Target: Bacterial spore germination immunoglobulin-like domain-containing protein, from Sutcliffiella.

Target sequence: MFIYFLPYKISEMEVNDAALYSTTKIEVPAENNAFRDVSVEGAQGEYIVRGEARVFEAQFMYMVEDGHNILIDETPVMVAEGGPAWSPFEINISIDQEDLPKNGTLTLILFVRSAKDDSIINQYYVALEHFD

Starting minibinder sequence: DFIELLRAAYAFIRSYRRARRRLRRRGNRRAVEILRAAFEEEMERAIERLARMADDADNPFYQRRLRRFLRTYRRVLDD

A model of the two together, with the target as the first chain:
Amino acid sequence: MFIYFLPYKISEMEVNDAALYSTTKIEVPAENNAFRDVSVEGAQGEYIVRGEARVFEAQFMYMVEDGHNILIDETPVMVAEGGPAWSPFEINISIDQEDLPKNGTLTLILFVRSAKDDSIINQYYVALEHFD
Amino acid sequence: DFIELLRAAYAFIRSYRRARRRLRRRGNRRAVEILRAAFEEEMERAIERLARMADDADNPFYQRRLRRFLRTYRRVLDD
């Protein structure tokens, strides 16, 4: 078992993920041809997010953050049909009460990684809950 | 299959992070070290299986998905 030599190959092909984790949360996607009809139900760490996705590999990614911490790291979602079709999705999000922010917004970020260079495209920001 | 094992690997990261946060809140650094070692050991076995499946299928989509996963795994370990 070994993982020590994989990072050097991966890093040569890596796109700028820092933008996703440090700055992309404040940018509004200019055009969003990948996600539509997104709705949120739930509260207090238990959320159901539904919508439709138009994604060419029948896969998109999501993460959850609160402006300070990443609570759920980048995770794939598979849909029934890839683009150009719109496919329904449902994401069930569970965050421990102890991990919920005391103040601010718990944000779900939906995004696509390019099949060509793995760059982050089509970001869509979803407010799960605002805490005062 | 490859996709099912990959999903399990992502779920394993989530479980590890939850356990690690709980231990860190209690200040139990030794338990965090033990948890990390066990996590790495099990994850290395899963990654080896994923790599073999991707190589055997000669499937660039599997290889790309594995590379993407490894970036997340590395980030979690360095956190």

All structures and binding outcomes here are computer predictions, not measurements.

## Design 1: L70A

The binder bearing L70A, in helix 3, is predicted to bind far less well than the starting design. L70 packs against target I10, and with alanine the model finds no reliable binding pose. The larger side chain may be needed for that hydrophobic contact or to support the binder's fold. The starting design remains the current lead.

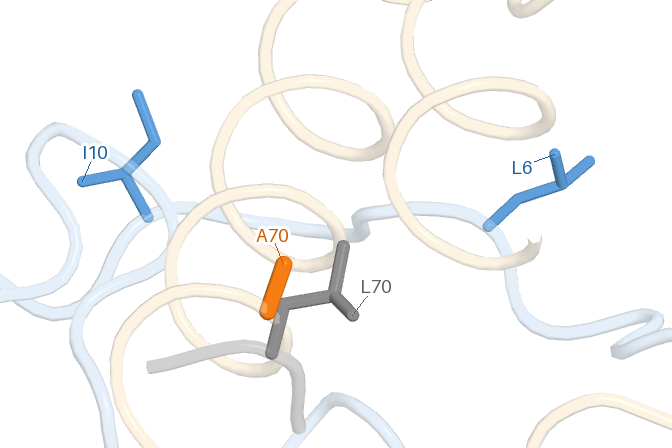
L70A near target L6 and I10, with the old side chain in gray, the new one in orange and target residues in blue. Only one of the repeated predictions is pictured each time, with dashes for its possible hydrogen bonds; the text goes by what most predictions agree on, which may be fewer bonds.

## Design 2: R45M and R67E

If we introduce R45M in helix 2 and R67E in helix 3, predicted binding becomes much looser. R45 has no persistent target contact, while R67 rests against target M13. The variant does not dock convincingly. Reversing a charge near an acidic target surface is a plausible cause, but the two effects cannot be separated. Both substitutions are dropped.

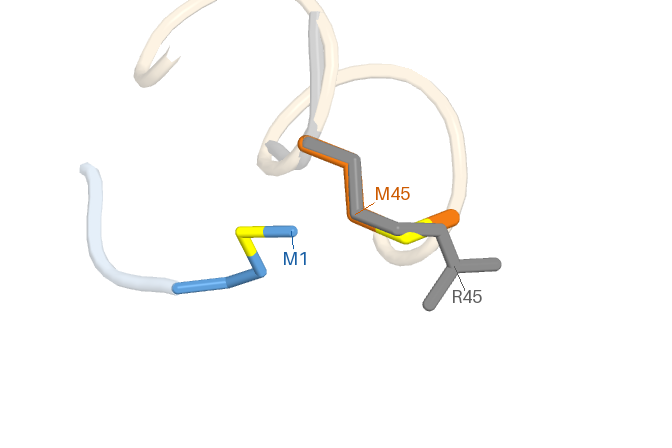
R45M near target M1, with the variant laid onto the earlier design's pose.

## Design 3: T72V

Carrying T72V in helix 3, the binder outperforms the current lead by a wide margin in predicted binding. Threonine only grazes target D73 and E74, whereas valine packs against E74. Exchanging a hydroxyl for a methyl probably suits the nonpolar stem of that glutamate. Binder R68 also gains a salt bridge to target E57 and a hydrogen bond to Q59. This design becomes the current lead.

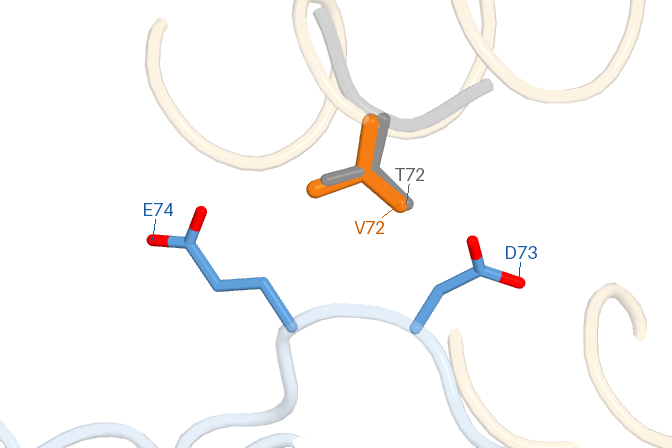
T72V beside target D73 and E74.

## Design 4: R67K

Predicted affinity after R67K, in helix 3: reduced. In the current lead, R67 lies against target M13 and forms a salt bridge with D118. Lysine holds neither contact, the pose shifts, and binder R75 loses target D17 and Y21. Positive charge alone seems insufficient here, perhaps because arginine's reach and broad guanidinium group matter. R67 stays.

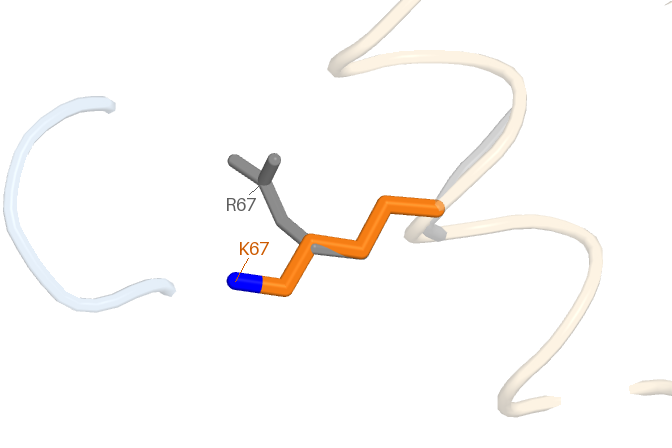
R67K with the old binder laid onto the new pose, and no target residue close enough to draw.

## Design 5: F61R

The binder bearing F61R, in helix 3, is predicted to outperform the current lead. Both side chains only brush target E57, so direct contact explains little, although a positive charge should suit this acidic neighborhood. Elsewhere, binder R75 gains salt bridges to target D73 and E74, while binder R17 gives up D73 and gains a hydrogen bond to the target's L71 backbone. F61R is carried forward.

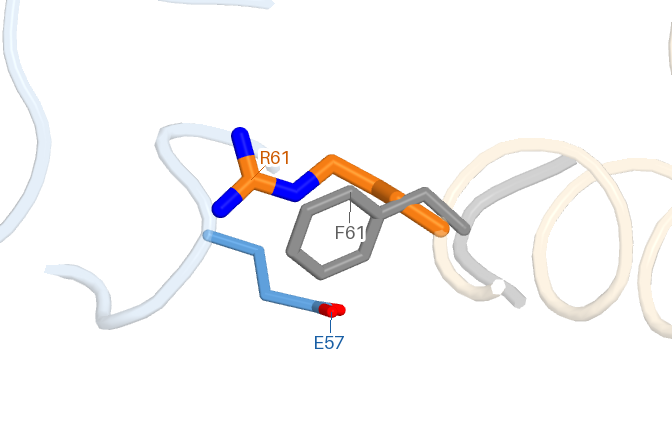
F61R beside target E57.

## Design 6: R25T and E40R

With R25T in helix 1 and E40R in helix 2, we expect much looser binding. R25 packs against target E98 and forms salt bridges with E98 and D99, which a short, neutral threonine cannot reproduce. E40 makes no lasting target contact. No dependable pose emerges, and either substitution could be responsible. Neither is kept.

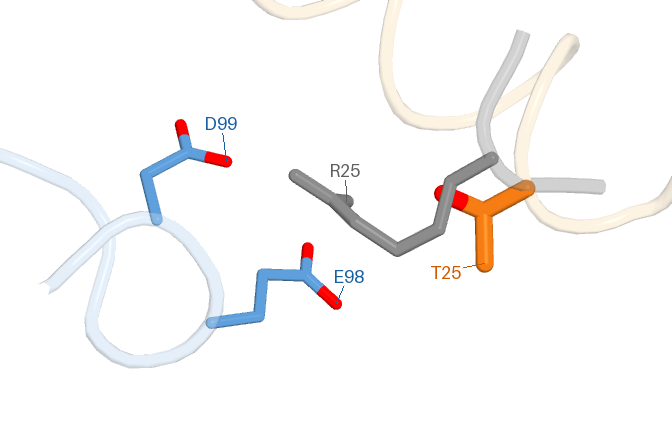
R25T near target E98 and D99, with the variant laid onto the earlier design's pose.

## Design 7: R18K and R65M

This binder carries R18K in helix 1 and R65M in helix 3, and its predicted binding exceeds that of the current lead. K18 keeps the packing and salt bridge with target D96 but loses the hydrogen bond to the S94 backbone. M65 gives up hydrogen bonds to target Q59 and the E57 backbone, and packs against M78 as well as Q59.

The pose shifts: binder R61 takes over the bond to the E57 backbone, and binder R71 loses its salt bridge to target D17. The added hydrophobic contact may help, but the gain belongs to the pair. Both join the current lead.

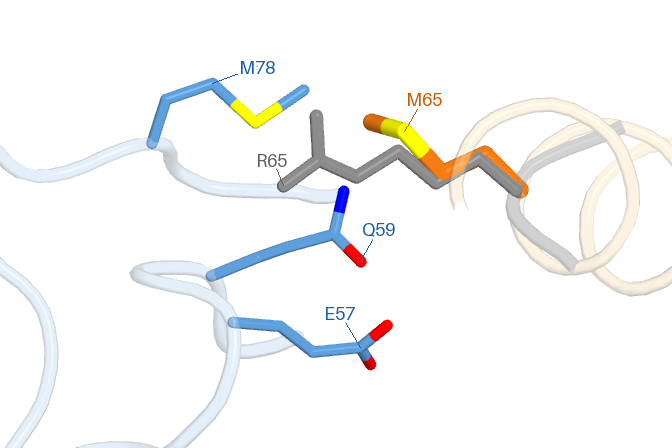
R65M among target E57, Q59 and M78.

## Design 8: E40V

Predicted affinity after E40V, in helix 2: sharply reduced. Neither side chain makes steady contact with the target, yet the pose moves. Binder R17 trades packing against target I70 for a salt bridge to D73, and binder R68 loses a hydrogen bond to the target's R113 backbone. The effect appears indirect. Glutamate may stabilize this arginine-rich binder, which would also fit the result with E40R in design 6. E40 stays.

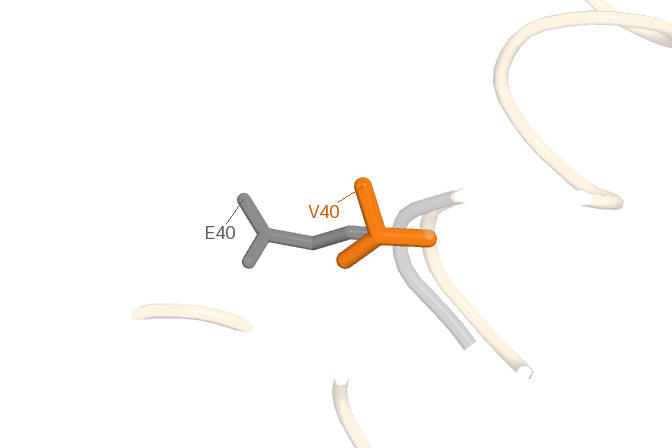
E40V, with no target residue close enough to draw.

## Design 9: R61K and R68E

The binder bearing R61K and R68E, both in helix 3, falls far below the current lead in predicted binding. R61 hydrogen-bonds to the target's E57 backbone. R68 forms salt bridges with target E57 and D118, and hydrogen bonds with Q59 and the backbones of R113 and S114. The variant has no credible pose. A glutamate between those acids would likely be repelled, though R61K may contribute too. Both are discarded.

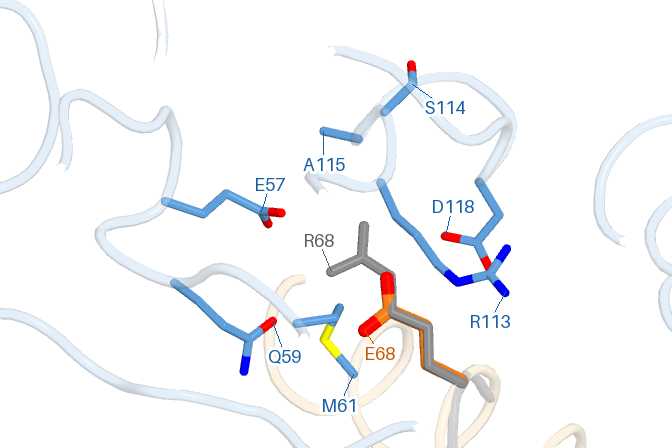
R68E among target E57, Q59, M61, R113, S114, A115 and D118, with the variant laid onto the earlier design's pose.

## Design 10: R14I

If we introduce R14I in helix 1, the model predicts tighter binding. A hydrogen bond to target Y62 gives way to packing against target I72, suggesting that this spot rewards a hydrophobic side chain.

Other contacts rearrange. Binder R7 packs against target M78, and binder K18 and R21 gain hydrogen bonds to the target backbone at S94 and L71, respectively. K18 loses its salt bridge to target D96, binder R22 loses its own to E98, and binder R17 stops packing against I70. This design is now the current lead.

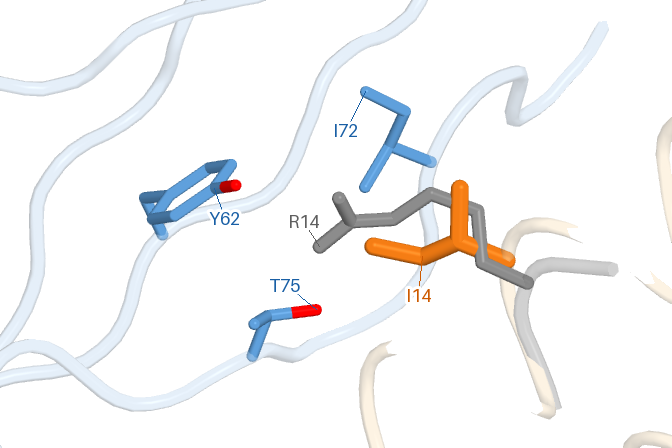
R14I near target Y62, I72 and T75.

## Design 11: R75L

Carrying R75L in helix 3, the binder underperforms the current lead in modelled binding. Leucine packs against target Y8 but cannot keep the salt bridge to D73. Binder R17 pairs with D73 instead and loses its hydrogen bonds to the target's I70 and L71 backbones. New packing by binder R61 on target E57 and binder V76 on D73 apparently does not compensate. R75 is retained.

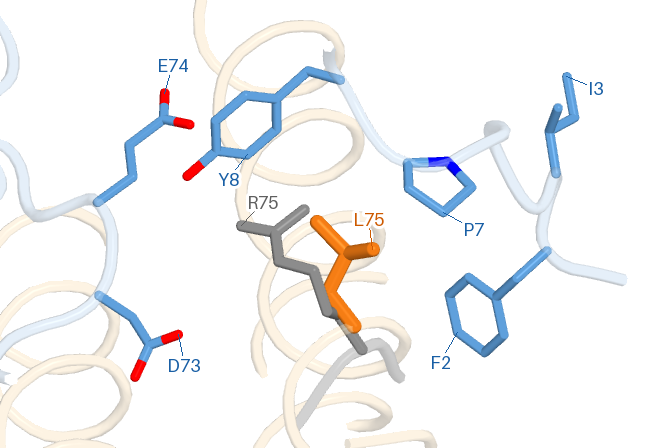
R75L near target F2, I3, P7, Y8, D73 and E74.

## Design 12: R68Y

Predicted affinity after R68Y, in helix 3: greatly reduced. R68 packs against target M61 and R113 and forms a salt bridge with D118, despite the like charge of R113 nearby. Tyrosine hydrogen-bonds to target E74 and R113 and packs against both and D118, but the pose shifts and binder M65 leaves target M78. Together with design 9, this suggests that the position needs a positive partner for D118. R68 stays.

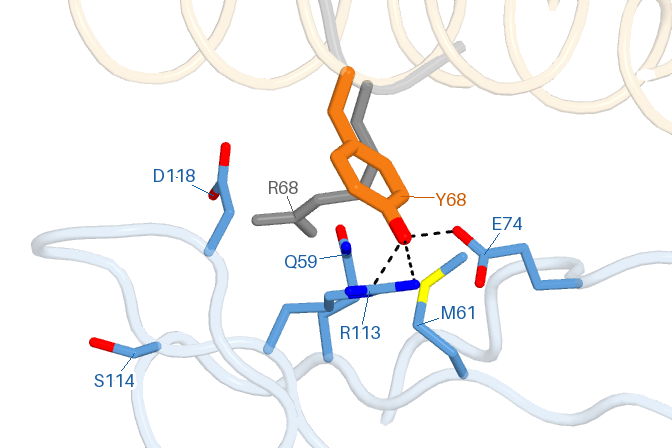
R68Y among target Q59, M61, E74, R113, S114 and D118.

## Design 13: R64M

The binder bearing R64M, in helix 3, is predicted to perform about like the current lead. Methionine keeps the packing against target A115 and loses the salt bridge to E57, so that charge pair appears dispensable. Binder R7 leaves target M78, and binder R68 moves off target M61 and away from the charge of R113. With no clear gain, the substitution is not adopted.

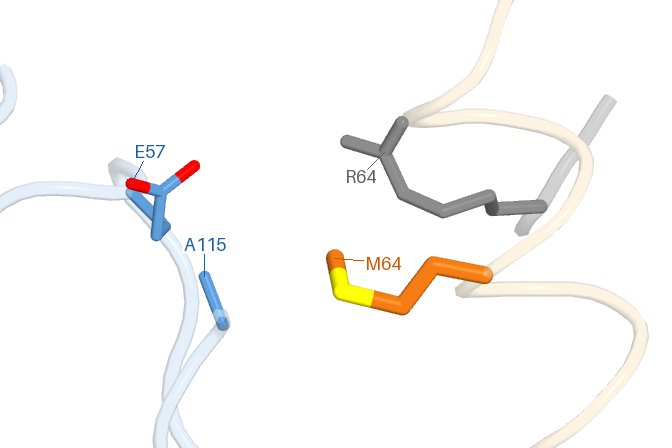
R64M beside target E57 and A115.

## Design 14: I14S

With I14S in helix 1, we expect looser binding. Isoleucine packs against target I72, while the small, polar serine makes no sustained target contact. Binder R17 gains packing against target I70 and D73, and binder R22 regains its salt bridge to E98, but binder R68 leaves target M61. The lost hydrophobic contact is the likeliest cause. I14 stays.

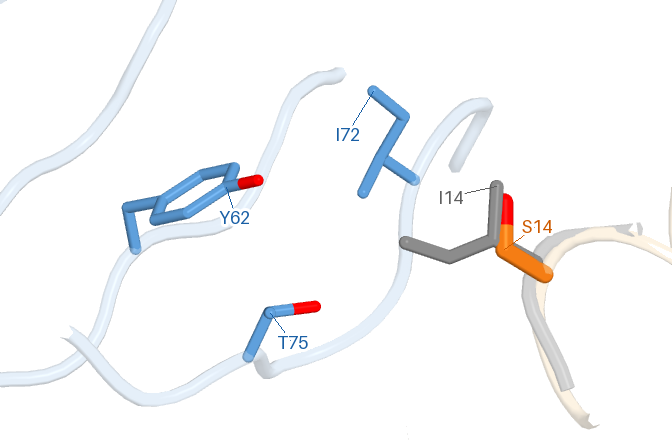
I14S near target Y62, I72 and T75.

## Design 15: I14T

This binder carries I14T in helix 1 and trails the current lead in predicted binding. Threonine is branched like isoleucine but shorter and polar, and it only skims target I72 and T75. Binder R68 again leaves target M61, this time packing against D118. Since isoleucine fares better than arginine, serine and threonine, nonpolar bulk against I72 seems to be what counts. The current lead is unchanged.

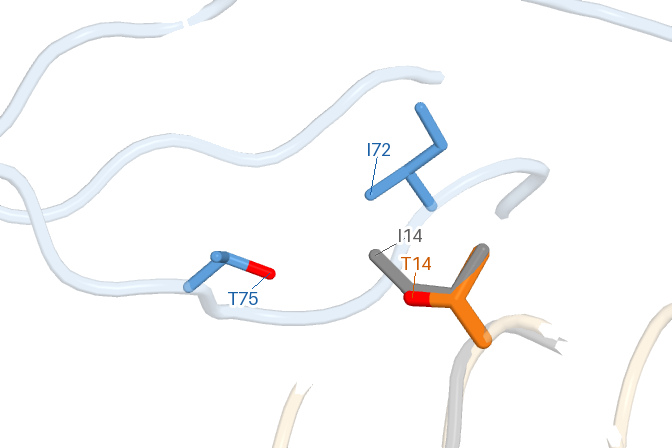
I14T near target I72 and T75, with the old binder laid onto the new pose.

## Design 16: R22I and R64K

Predicted affinity after R22I in helix 1 and R64K in helix 3: much reduced. I22 loses the salt bridge to target D96 and finds no stable replacement. K64 keeps the salt bridge to target E57 but no longer packs against A115. Binder R21 also loses its bond to the target's L71 backbone, and binder R75 approaches the like charge of target R113.

The tolerance of R64M makes R22I a suspect, but methionine preserves the A115 contact and lysine does not, so the cause remains open. Neither substitution is kept.

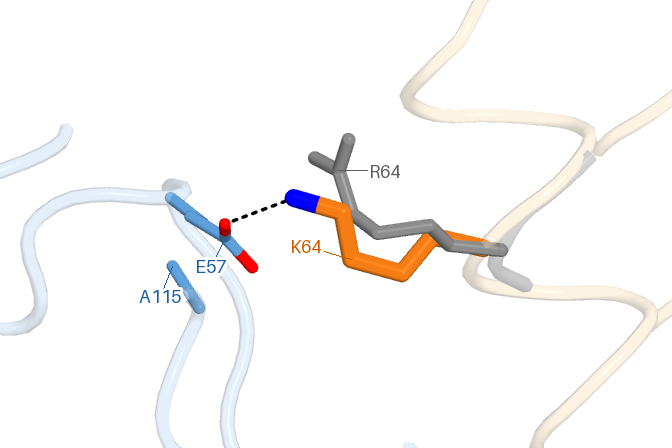
R64K beside target E57 and A115.

## Design 17: R75E

The binder bearing R75E, in helix 3, is predicted to underperform the current lead. Glutamate has the same charge as target D73, R75's salt-bridge partner, and settles on no target residue. As with leucine, binder R17 switches from the target's I70 and L71 backbones to D73. That shared change suggests that losing the arginine matters more than adding repulsion. R75 stays.

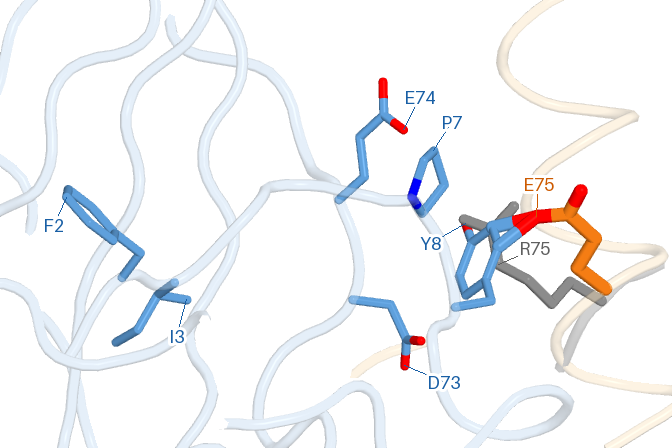
R75E near target F2, I3, P7, Y8, D73 and E74.

## Design 18: R75V

If we introduce R75V in helix 3, predicted binding loosens. Valine loses the salt bridge to target D73 and makes no consistent contact of its own. Binder Y10 gains packing on target E74 and binder V76 on D73, but binder R17 again abandons its backbone hydrogen bonds for D73. All three replacements suggest that R75, by pairing with D73, leaves R17 free to bind the target backbone. R75V is dropped.

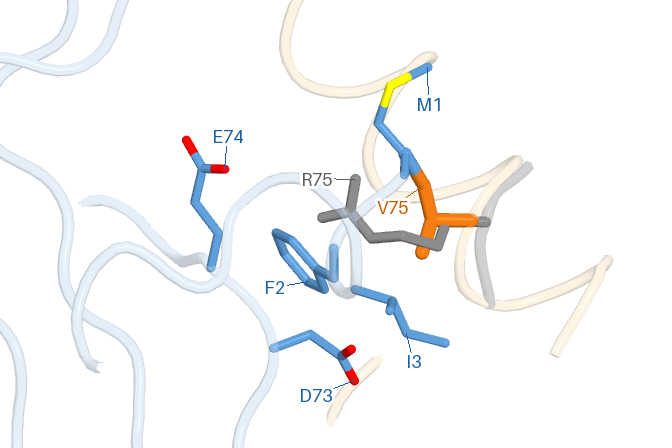
R75V near target M1, F2, I3, D73 and E74.

## What the predictions favor

The best design overall is design 10, which carries R14I, R18K, F61R, R65M and T72V. It is predicted to bind far better than the starting design, with a confidently modelled interface.

Final sequence: DFIELLRAAYAFIISYRKARRRLRRRGNRRAVEILRAAFEEEMERAIERLARMADDADNPRYQRMLRRFLRVYRRVLDD

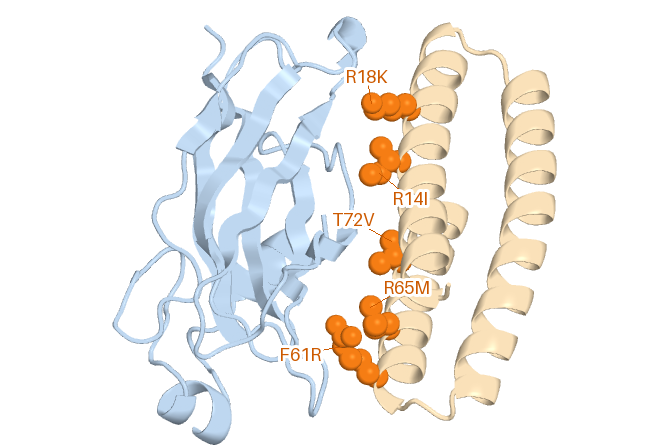
The whole final complex, with the target in pale blue, the binder in pale orange and side chains that differ from the start as orange spheres.

The predictions favor nonpolar packing surrounded by long, positive side chains on binder helices 1 and 3. Position 14 prefers a bulky hydrophobic residue against target I72, and position 72 prefers valine to threonine against target E74. Binder I3, R7 and M65 cover target M78, and binder Y10 lies on target T75 and P76, although none of these four is tested alone.

The target's acids call for positive partners. On helix 1, R21, R22 and R25 pair with target D99, D96 and E98, respectively, while R17, K18 and R21 hydrogen-bond to the target backbone. On helix 3, R68 and R71 pair with target D118, R75 pairs with D73, and R61 binds the E57 backbone. Single substitutions most clearly support arginine at 61, 68 and 75. Position 64 accepts methionine, which keeps the contact with target A115.

The predictions argue against small polar residues at binder position 14, neutral or acidic residues at 75, and tyrosine at 68, even though it makes new contacts. They also discourage L70A, R67K and E40V, although none of those positions makes a steady contact in the final interface, so residues outside it cannot be assumed free to change.